Substitutions in a nanobody designed against holo-[acyl-carrier-protein] synthase

The target was holo-[acyl-carrier-protein] synthase from Actinomycetes.

Target sequence: MAIVGVGIDLVSIPDFAEQVDRPGTVFAETFTPGERRDAADKSSSAARHLAARWAAKEAVIKAWSSSRFSKRPALPEGIHRDIEVVTDMWGRPKVRLSGEIAKHLEDVTIHVSLTHEDQTAAAVAIIEEP

Starting nanobody, numbered sequentially along the chain: QVQLVESGGGVVQPGRSLRLSCAASGFVKVDLLMGWYRQAPGKQRELVASINSDGSSTYYADSVKGRFTISRDNSKNTMYLQMNSLKPEDTAVYYCAKFFLDEELEIRRVWGQGTQVTVSS

Predicted structure:
């Protein structure tokens, strides 16, 4: 087993919350319906949970961009929706890939870890091959 | 074990500059990111700026964009925060943080003890 890419992202929760509330934000192009429902269920903390998911998407992109699986410097349109953060039956975050990035990462395992403390959402993504 | 020591804090008048340093020591398996946080009295500690391991990616909180610059010198294992055009609202204890993977490939975060920055007439 070998690590072939690692990415981390930190997101200021207050700064993120301010952007999400602005008119004209392309919220739907970033988050899937499932991610939006999961955040809405947390009502008073929705921005915190969406910030963590944004950080996770960015961490995966960074891990992919630094790996041998990335061939292009430019990001495909819609890549953030193609990196979906879901939860398993134990509440642990997992990444589900679709679209172009999924084609490049068929045979790997992606591990993610999310936290939000100190007004910061943080995520780490590790790409591992068998 | 990883240790972080901040320096460069002090008392300055509004509009002046300070440069903070964070010297890191100890072995890490995979260096991920270093960042500066601050905590003003009665407030939660908040992210100010961060920089990834090779210096190619940075982040700044909206409140400090254009005034603060984060950098790192990996040959000295040291991170810096250049703080220009300081305002009274920048008054806080400033902490450095380092994120890394340990030998078991677990994500770790280590804090320094902090350095006080006070901006006042």
């Amino acid at each position: 087993m070998a690590i072939v890419g690692v990415g981390i992202d930190l997101v200021s929760i207050p700064d993120f919350a301010e952007q999400v509330d602005r008119p004209g934000t392309v919220f739907a192009e970033t988050f899937t319906p499932g991610e939006r429902r999961d955040a809405a269920d947390k009502s008073s903390s929705a921005a915190r949970h969406l910030a963590a998911r944004w950080a996770a998407k960015e961490a995966v992109i960074k891990a992919w961009s630094s790996s041998r699986f990335s061939k292009r410097p430019a990001l495909p349109e819609g890549i953030h929706r193609d990196i979906e953060v879901v939860t398993d039956m134990w509440g642990r975050p997992k990444v589900r890939l679709s679209g172009e990035i999924a084609k490049h990462l068929e045979d790997v395992t992606i591990h993610v870890s999310l936290t939000h403390e100190d007004q910061t959402a943080a995520a780490v993504a590790i790409i591992e091959e068998p | 074990q990883v240790q972080l020591v901040e320096s460069g804090g002090g008392v300055v008048q509004p509009g002046r500059s300070l440069r903070l340093s964070c010297a890191a020591s100890g072995f890490v398996k995979v260096d991920l990111l270093m960042g500066w946080y601050r905590q003003a009295p009665g407030k939660q500690r908040e992210l100010v700026a961060s920089i990834n391991s090779d210096g190619s990616s940075t982040y700044y909180a909206d409140s400090v964009k254009g005034r603060f610059t984060i950098s790192r010198d990996n040959s000295k294992n040291t991170m810096y925060l250049q703080m220009n055009s300081l305002k009274p609202e920048d008054t806080a204890v400033y902490y450095c943080a380092k994120f890394f993977l340990d030998e078991e490939l677990e994500i770790r975060r280590v804090w320094g003890q902090g350095t006080q920055v006070t901006v006042s007439s």

All structures and binding effects described here were predicted by computation, and none was measured at the bench.

The predicted binding outlook for the first variant, S50D, was strongly negative against the starting design. Ser50, in the nanobody's CDR2, only grazed target Leu10, and with aspartate there no reliable complex emerged. A charge beside a leucine probably lost water without gaining a partner.

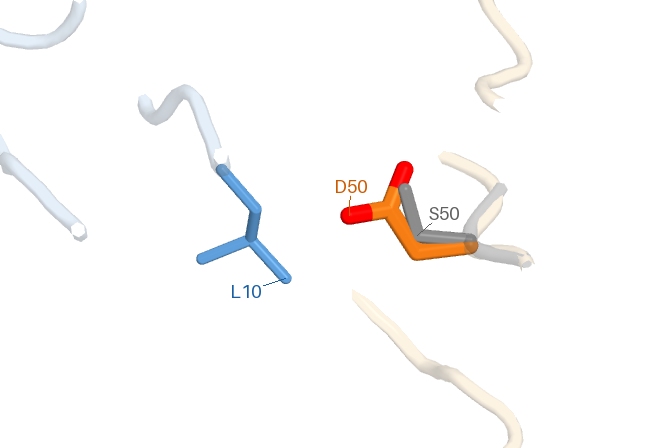
S50D laid onto the earlier pose, with the old side chain gray, the new one orange and target Leu10 blue. Each close-up shows one of several predicted models, with close polar atoms joined by dashes; some don't hold up in repeat predictions, and the text doesn't count them.

Versus the starting design, S57R was predicted to bind far worse. Ser57 of CDR2 lay just within reach of target Lys62, so arginine may have brought like charges together, although the variant's placement was too uncertain to confirm that.

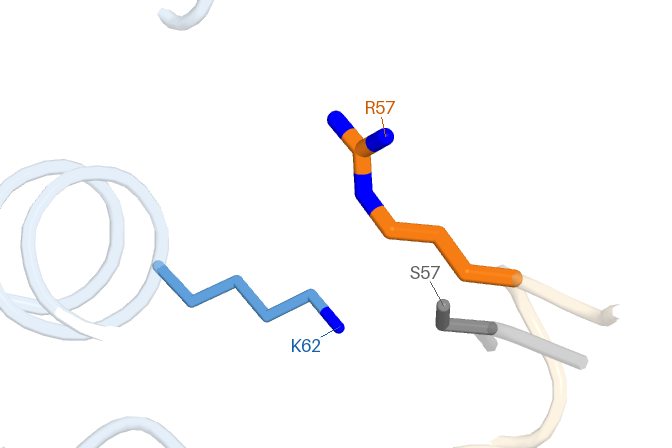
S57R beside target Lys62.

The thing to know about R109N is that it greatly weakened the modelled interaction. Arg109 in CDR3 had rested against target Glu117 and formed salt bridges with Glu117 and Asp118. Asparagine is short and neutral, and losing that charge pairing was a likely reason the nanobody no longer docked convincingly.

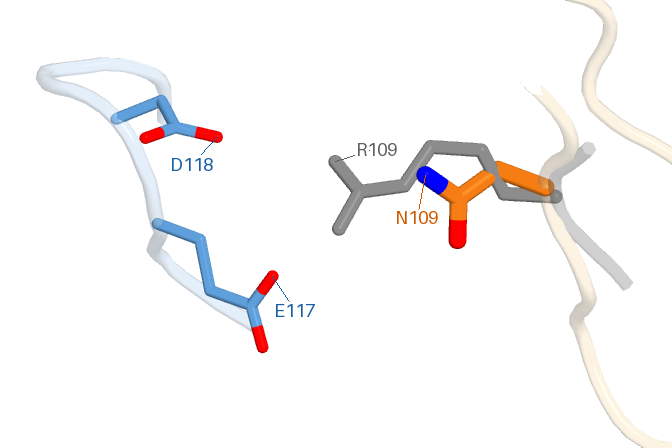
R109N with target Glu117 and Asp118.

With K29L, what we saw was much looser predicted binding. Lys29 in CDR1 had no persistent contact with the target, and the variant had no dependable pose, so the contacts did not explain the loss.

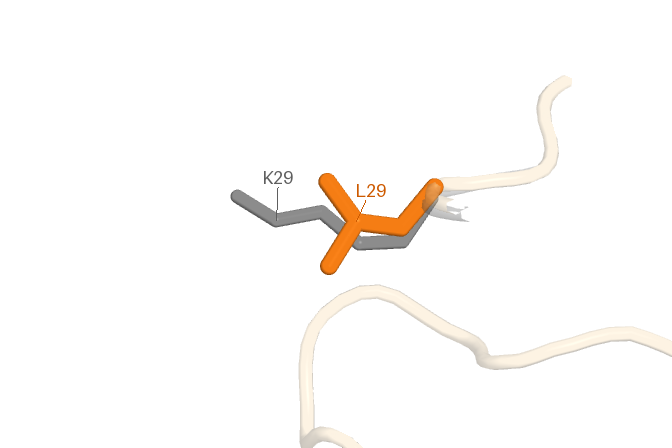
K29L laid onto the earlier pose, with no target residue near enough to draw.

The model suggested that I107E left affinity far lower than before. Ile107 of CDR3 had leaned on Val124, in a target strand. Glutamate presumably put a charge where hydrophobic packing was needed, and the complex became ill defined.

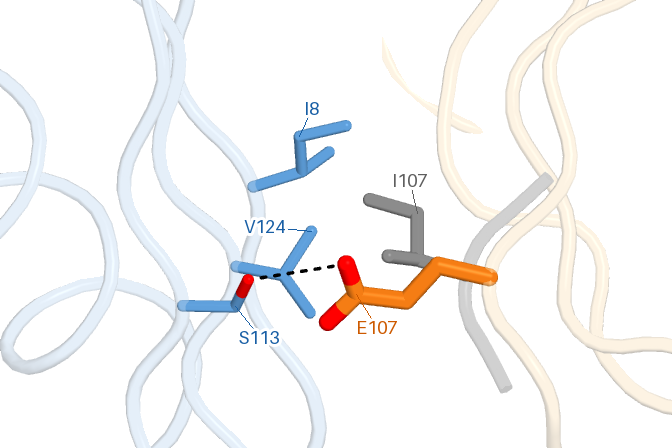
I107E with target Ile8, Ser113 and Val124.

For L33F, the computed outlook was strongly negative. Leu33 in CDR1 had nestled against the target strand residues Ile8 and Leu10, whereas the phenylalanine variant found no clear seat. Both side chains are hydrophobic, which suggested that the larger, rigid ring did not fit this arrangement.

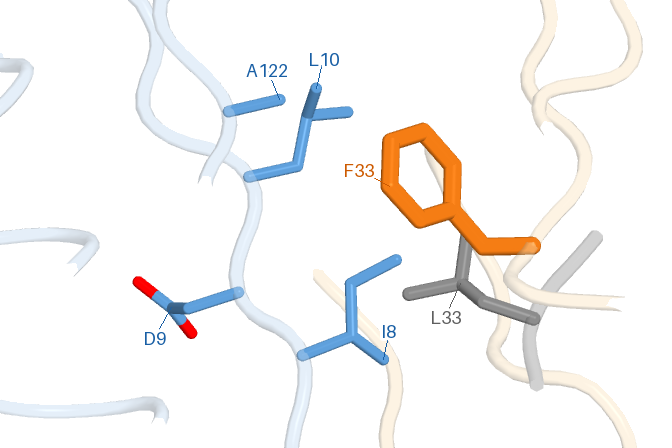
L33F with target Ile8, Asp9, Leu10 and Ala122.

Against the starting sequence, still the best design so far, I107Q was expected to bind far worse. The isoleucine's contact with target Val124 gave way to an uncertain pose. Since glutamine is neutral, charge alone could not account for the glutamate result; the spot seemed to disfavor polar groups more generally.

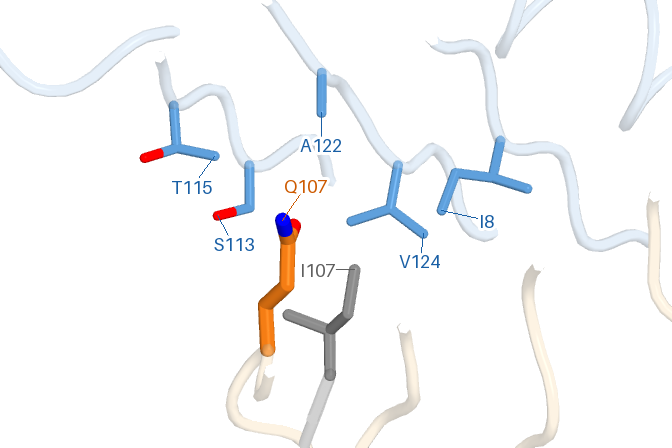
I107Q with target Ile8, Ser113, Thr115, Ala122 and Val124.

L33W, as it turned out, left the predicted strength of the interaction about the same. The nanobody sat differently, however: where Leu33 had met target Ile8 and Leu10, Trp33 lay against Phe16, Ala17 and Ala47. This was therefore no evidence that the original site could take a large ring, and the substitution was not kept.

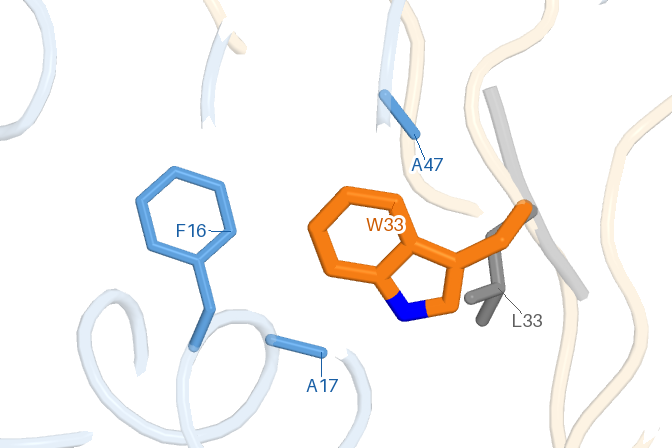
L33W with target Phe16, Ala17 and Ala47, the old binder laid onto the new pose.

Introducing L101E gave much looser binding in the calculation. Leu101 of CDR3 had covered Ile126 on a target strand, and the variant could not be placed reliably. A carboxylate was probably a poor partner for that nonpolar surface.

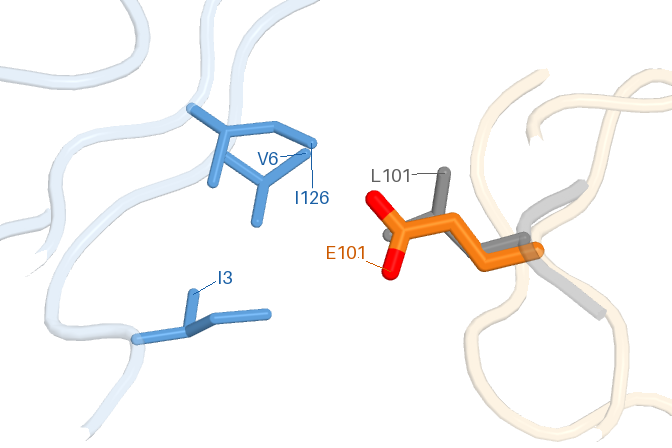
L101E laid onto the earlier pose, with target Ile3, Val6 and Ile126.

According to the model, R109S left affinity far lower. Serine had neither the reach nor the charge to replace the arginine's salt bridges to target Glu117 and Asp118, and no convincing complex formed. As with asparagine, hydrogen-bonding ability alone was apparently insufficient.

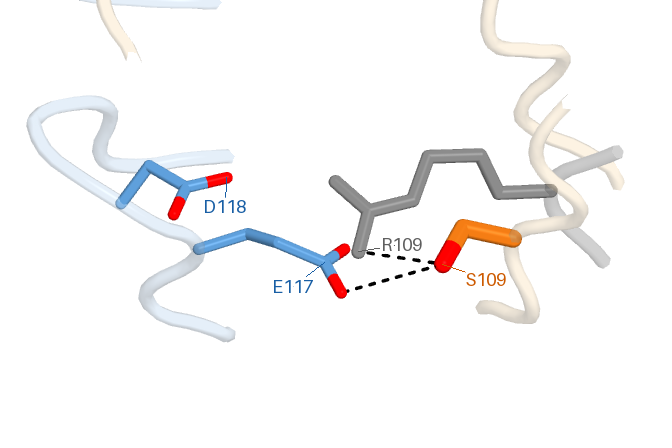
R109S with target Glu117 and Asp118.

The predicted outlook for Y59K was roughly neutral. Tyr59 in CDR2 had lain against target Ser12 and hydrogen-bonded to Asp15. Lysine instead made a salt bridge with target Asp9 and a hydrogen bond to the Leu10 backbone. One set of interactions seemed to pay for the other, and tyrosine stayed.

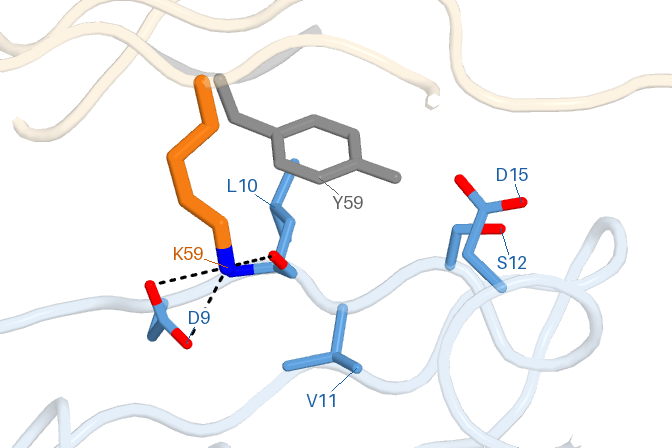
Y59K with target Asp9, Leu10, Val11, Ser12 and Asp15.

Versus the best design so far, R109K was modelled to bind about equally well. Lysine lost the arginine's packing against target Glu117 but preserved the salt bridges to Glu117 and Asp118. Set beside asparagine and serine, this argued that a positive charge on a long side chain was what mattered. With nothing gained, arginine was retained.

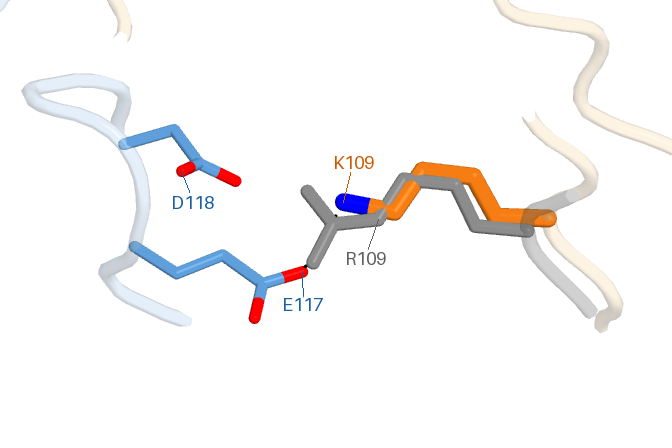
R109K with target Glu117 and Asp118.

The point about I107L is that it strengthened the predicted interaction. Leucine sat against target Val124 just as isoleucine had, so no new partner explained the gain. Moving the branch one carbon farther from the backbone may have let an equally hydrophobic side chain settle more comfortably. This became the best design so far, and I107L was carried forward.

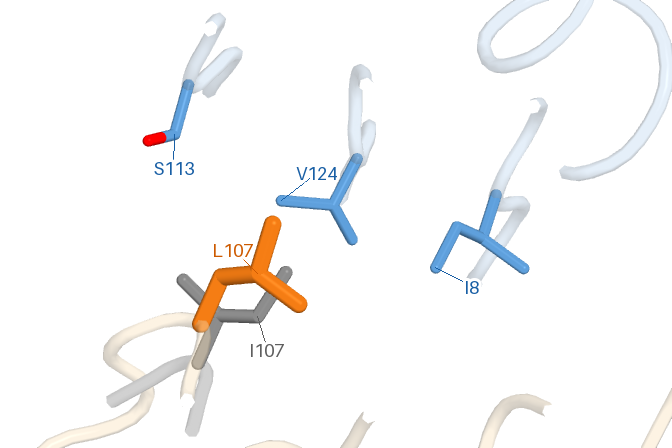
I107L with target Ile8, Ser113 and Val124.

When S50E was added to that design, computed binding became much looser. The serine's glancing contact with target Leu10 was replaced by a poorly determined complex. Glutamate's extra length did not avoid the trouble seen with aspartate, consistent with an acid being unwelcome beside that leucine, though crowding could also have contributed.

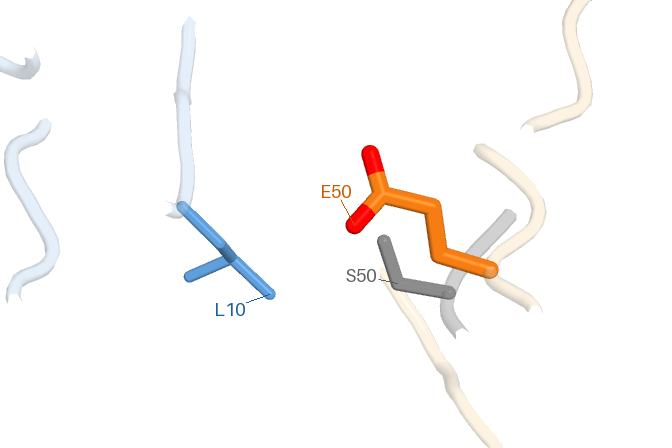
S50E beside target Leu10.

The model indicated that F99I left affinity far below that of the I107L design. Phe99 in CDR3 had spanned target Ile8 and Leu10, and without it the nanobody had no secure placement. Isoleucine is hydrophobic too, but probably could not cover the surface that the broad ring did.

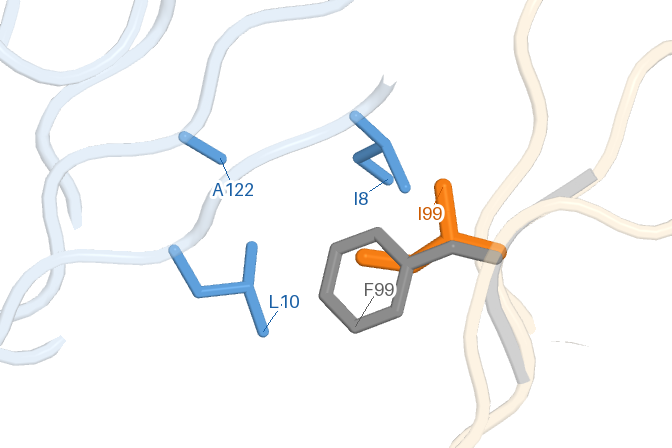
F99I laid onto the earlier pose, with target Ile8, Leu10 and Ala122.

The modelled outlook for L101M was negative. Methionine still touched target Ile126, as leucine had, and the loss was milder than with glutamate. The contacts gave no clear cause, although a flexible, unbranched chain may have packed less snugly or cost more to hold still.

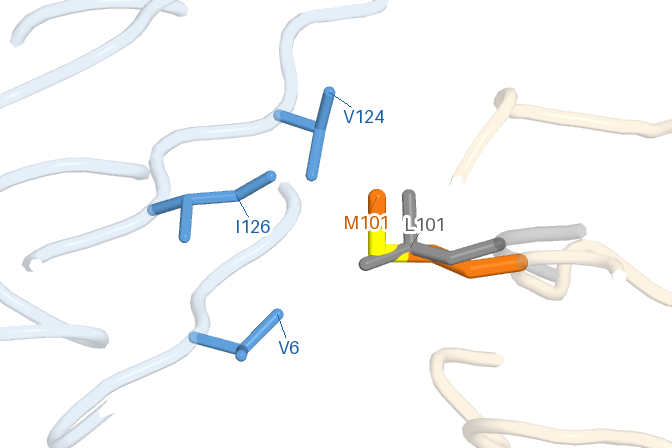
L101M with target Val6, Val124 and Ile126.

Compared with the best design so far, F99E was predicted to bind far worse. It removed the ring from target Ile8 and Leu10 and offered those nonpolar side chains a charge, leaving no trustworthy pose. Given the isoleucine result, losing the ring may have been damaging enough by itself.

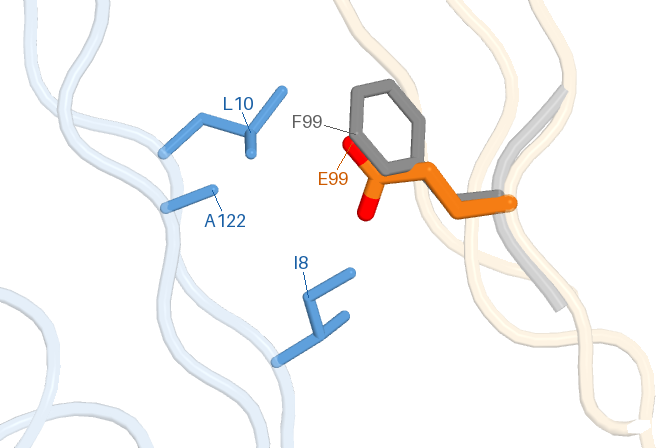
F99E laid onto the earlier pose, with target Ile8, Leu10 and Ala122.

What N52D did was strengthen the computed interaction relative to the I107L design. Neither asparagine nor aspartate at this CDR2 position made a lasting target contact, and elsewhere nanobody Leu32 lost its contact with target Val6. The contacts thus did not explain the gain; effects on loop shape or longer-range electrostatics were only possibilities. The substitution was kept.

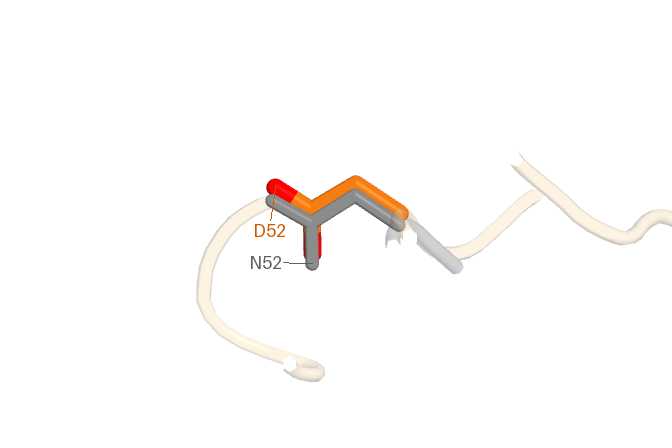
N52D, with no target residue near enough to draw.

The best design overall was I107L+N52D. It was predicted to bind far better than the starting nanobody, with moderate confidence in its interface.

Final sequence: QVQLVESGGGVVQPGRSLRLSCAASGFVKVDLLMGWYRQAPGKQRELVASIDSDGSSTYYADSVKGRFTISRDNSKNTMYLQMNSLKPEDTAVYYCAKFFLDEELELRRVWGQGTQVTVSS

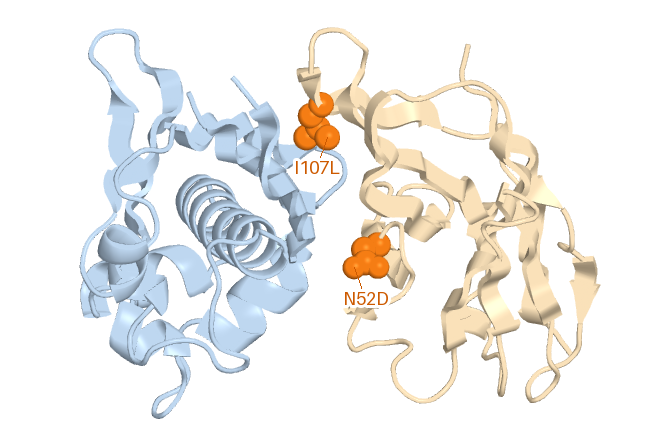
The final complex, with the target pale blue, the nanobody pale orange and the I107L+N52D side chains as orange spheres.

Taken together, the predictions favored a binder that covered the target's hydrophobic strands with nonpolar side chains of closely matched shape. Nanobody Leu33 and Phe99 lay over target Ile8 and Leu10, supported by Leu32 and Leu47. Nanobody Leu101 and Leu107 covered the patch formed by target Val124 and Ile126, and Leu105 reached target Ile3. Among the residues tried, the preferences were phenylalanine at 99, leucine at 101 and 107, and leucine at 33 to preserve this pose.

Around that core, the predictions favored arginine or lysine at nanobody position 109, facing target Glu117 and Asp118. Framework Tyr37, Arg45 and Trp111 also met target Asp118, though they were never varied. Nanobody position 59 accepted tyrosine or lysine, and aspartate was preferred to asparagine at 52 for reasons that remained unclear. The changes to avoid in the binder were acids at 50, 99, 101 or 107, glutamine at 107, short neutral residues at 109, arginine at 57 and leucine at 29.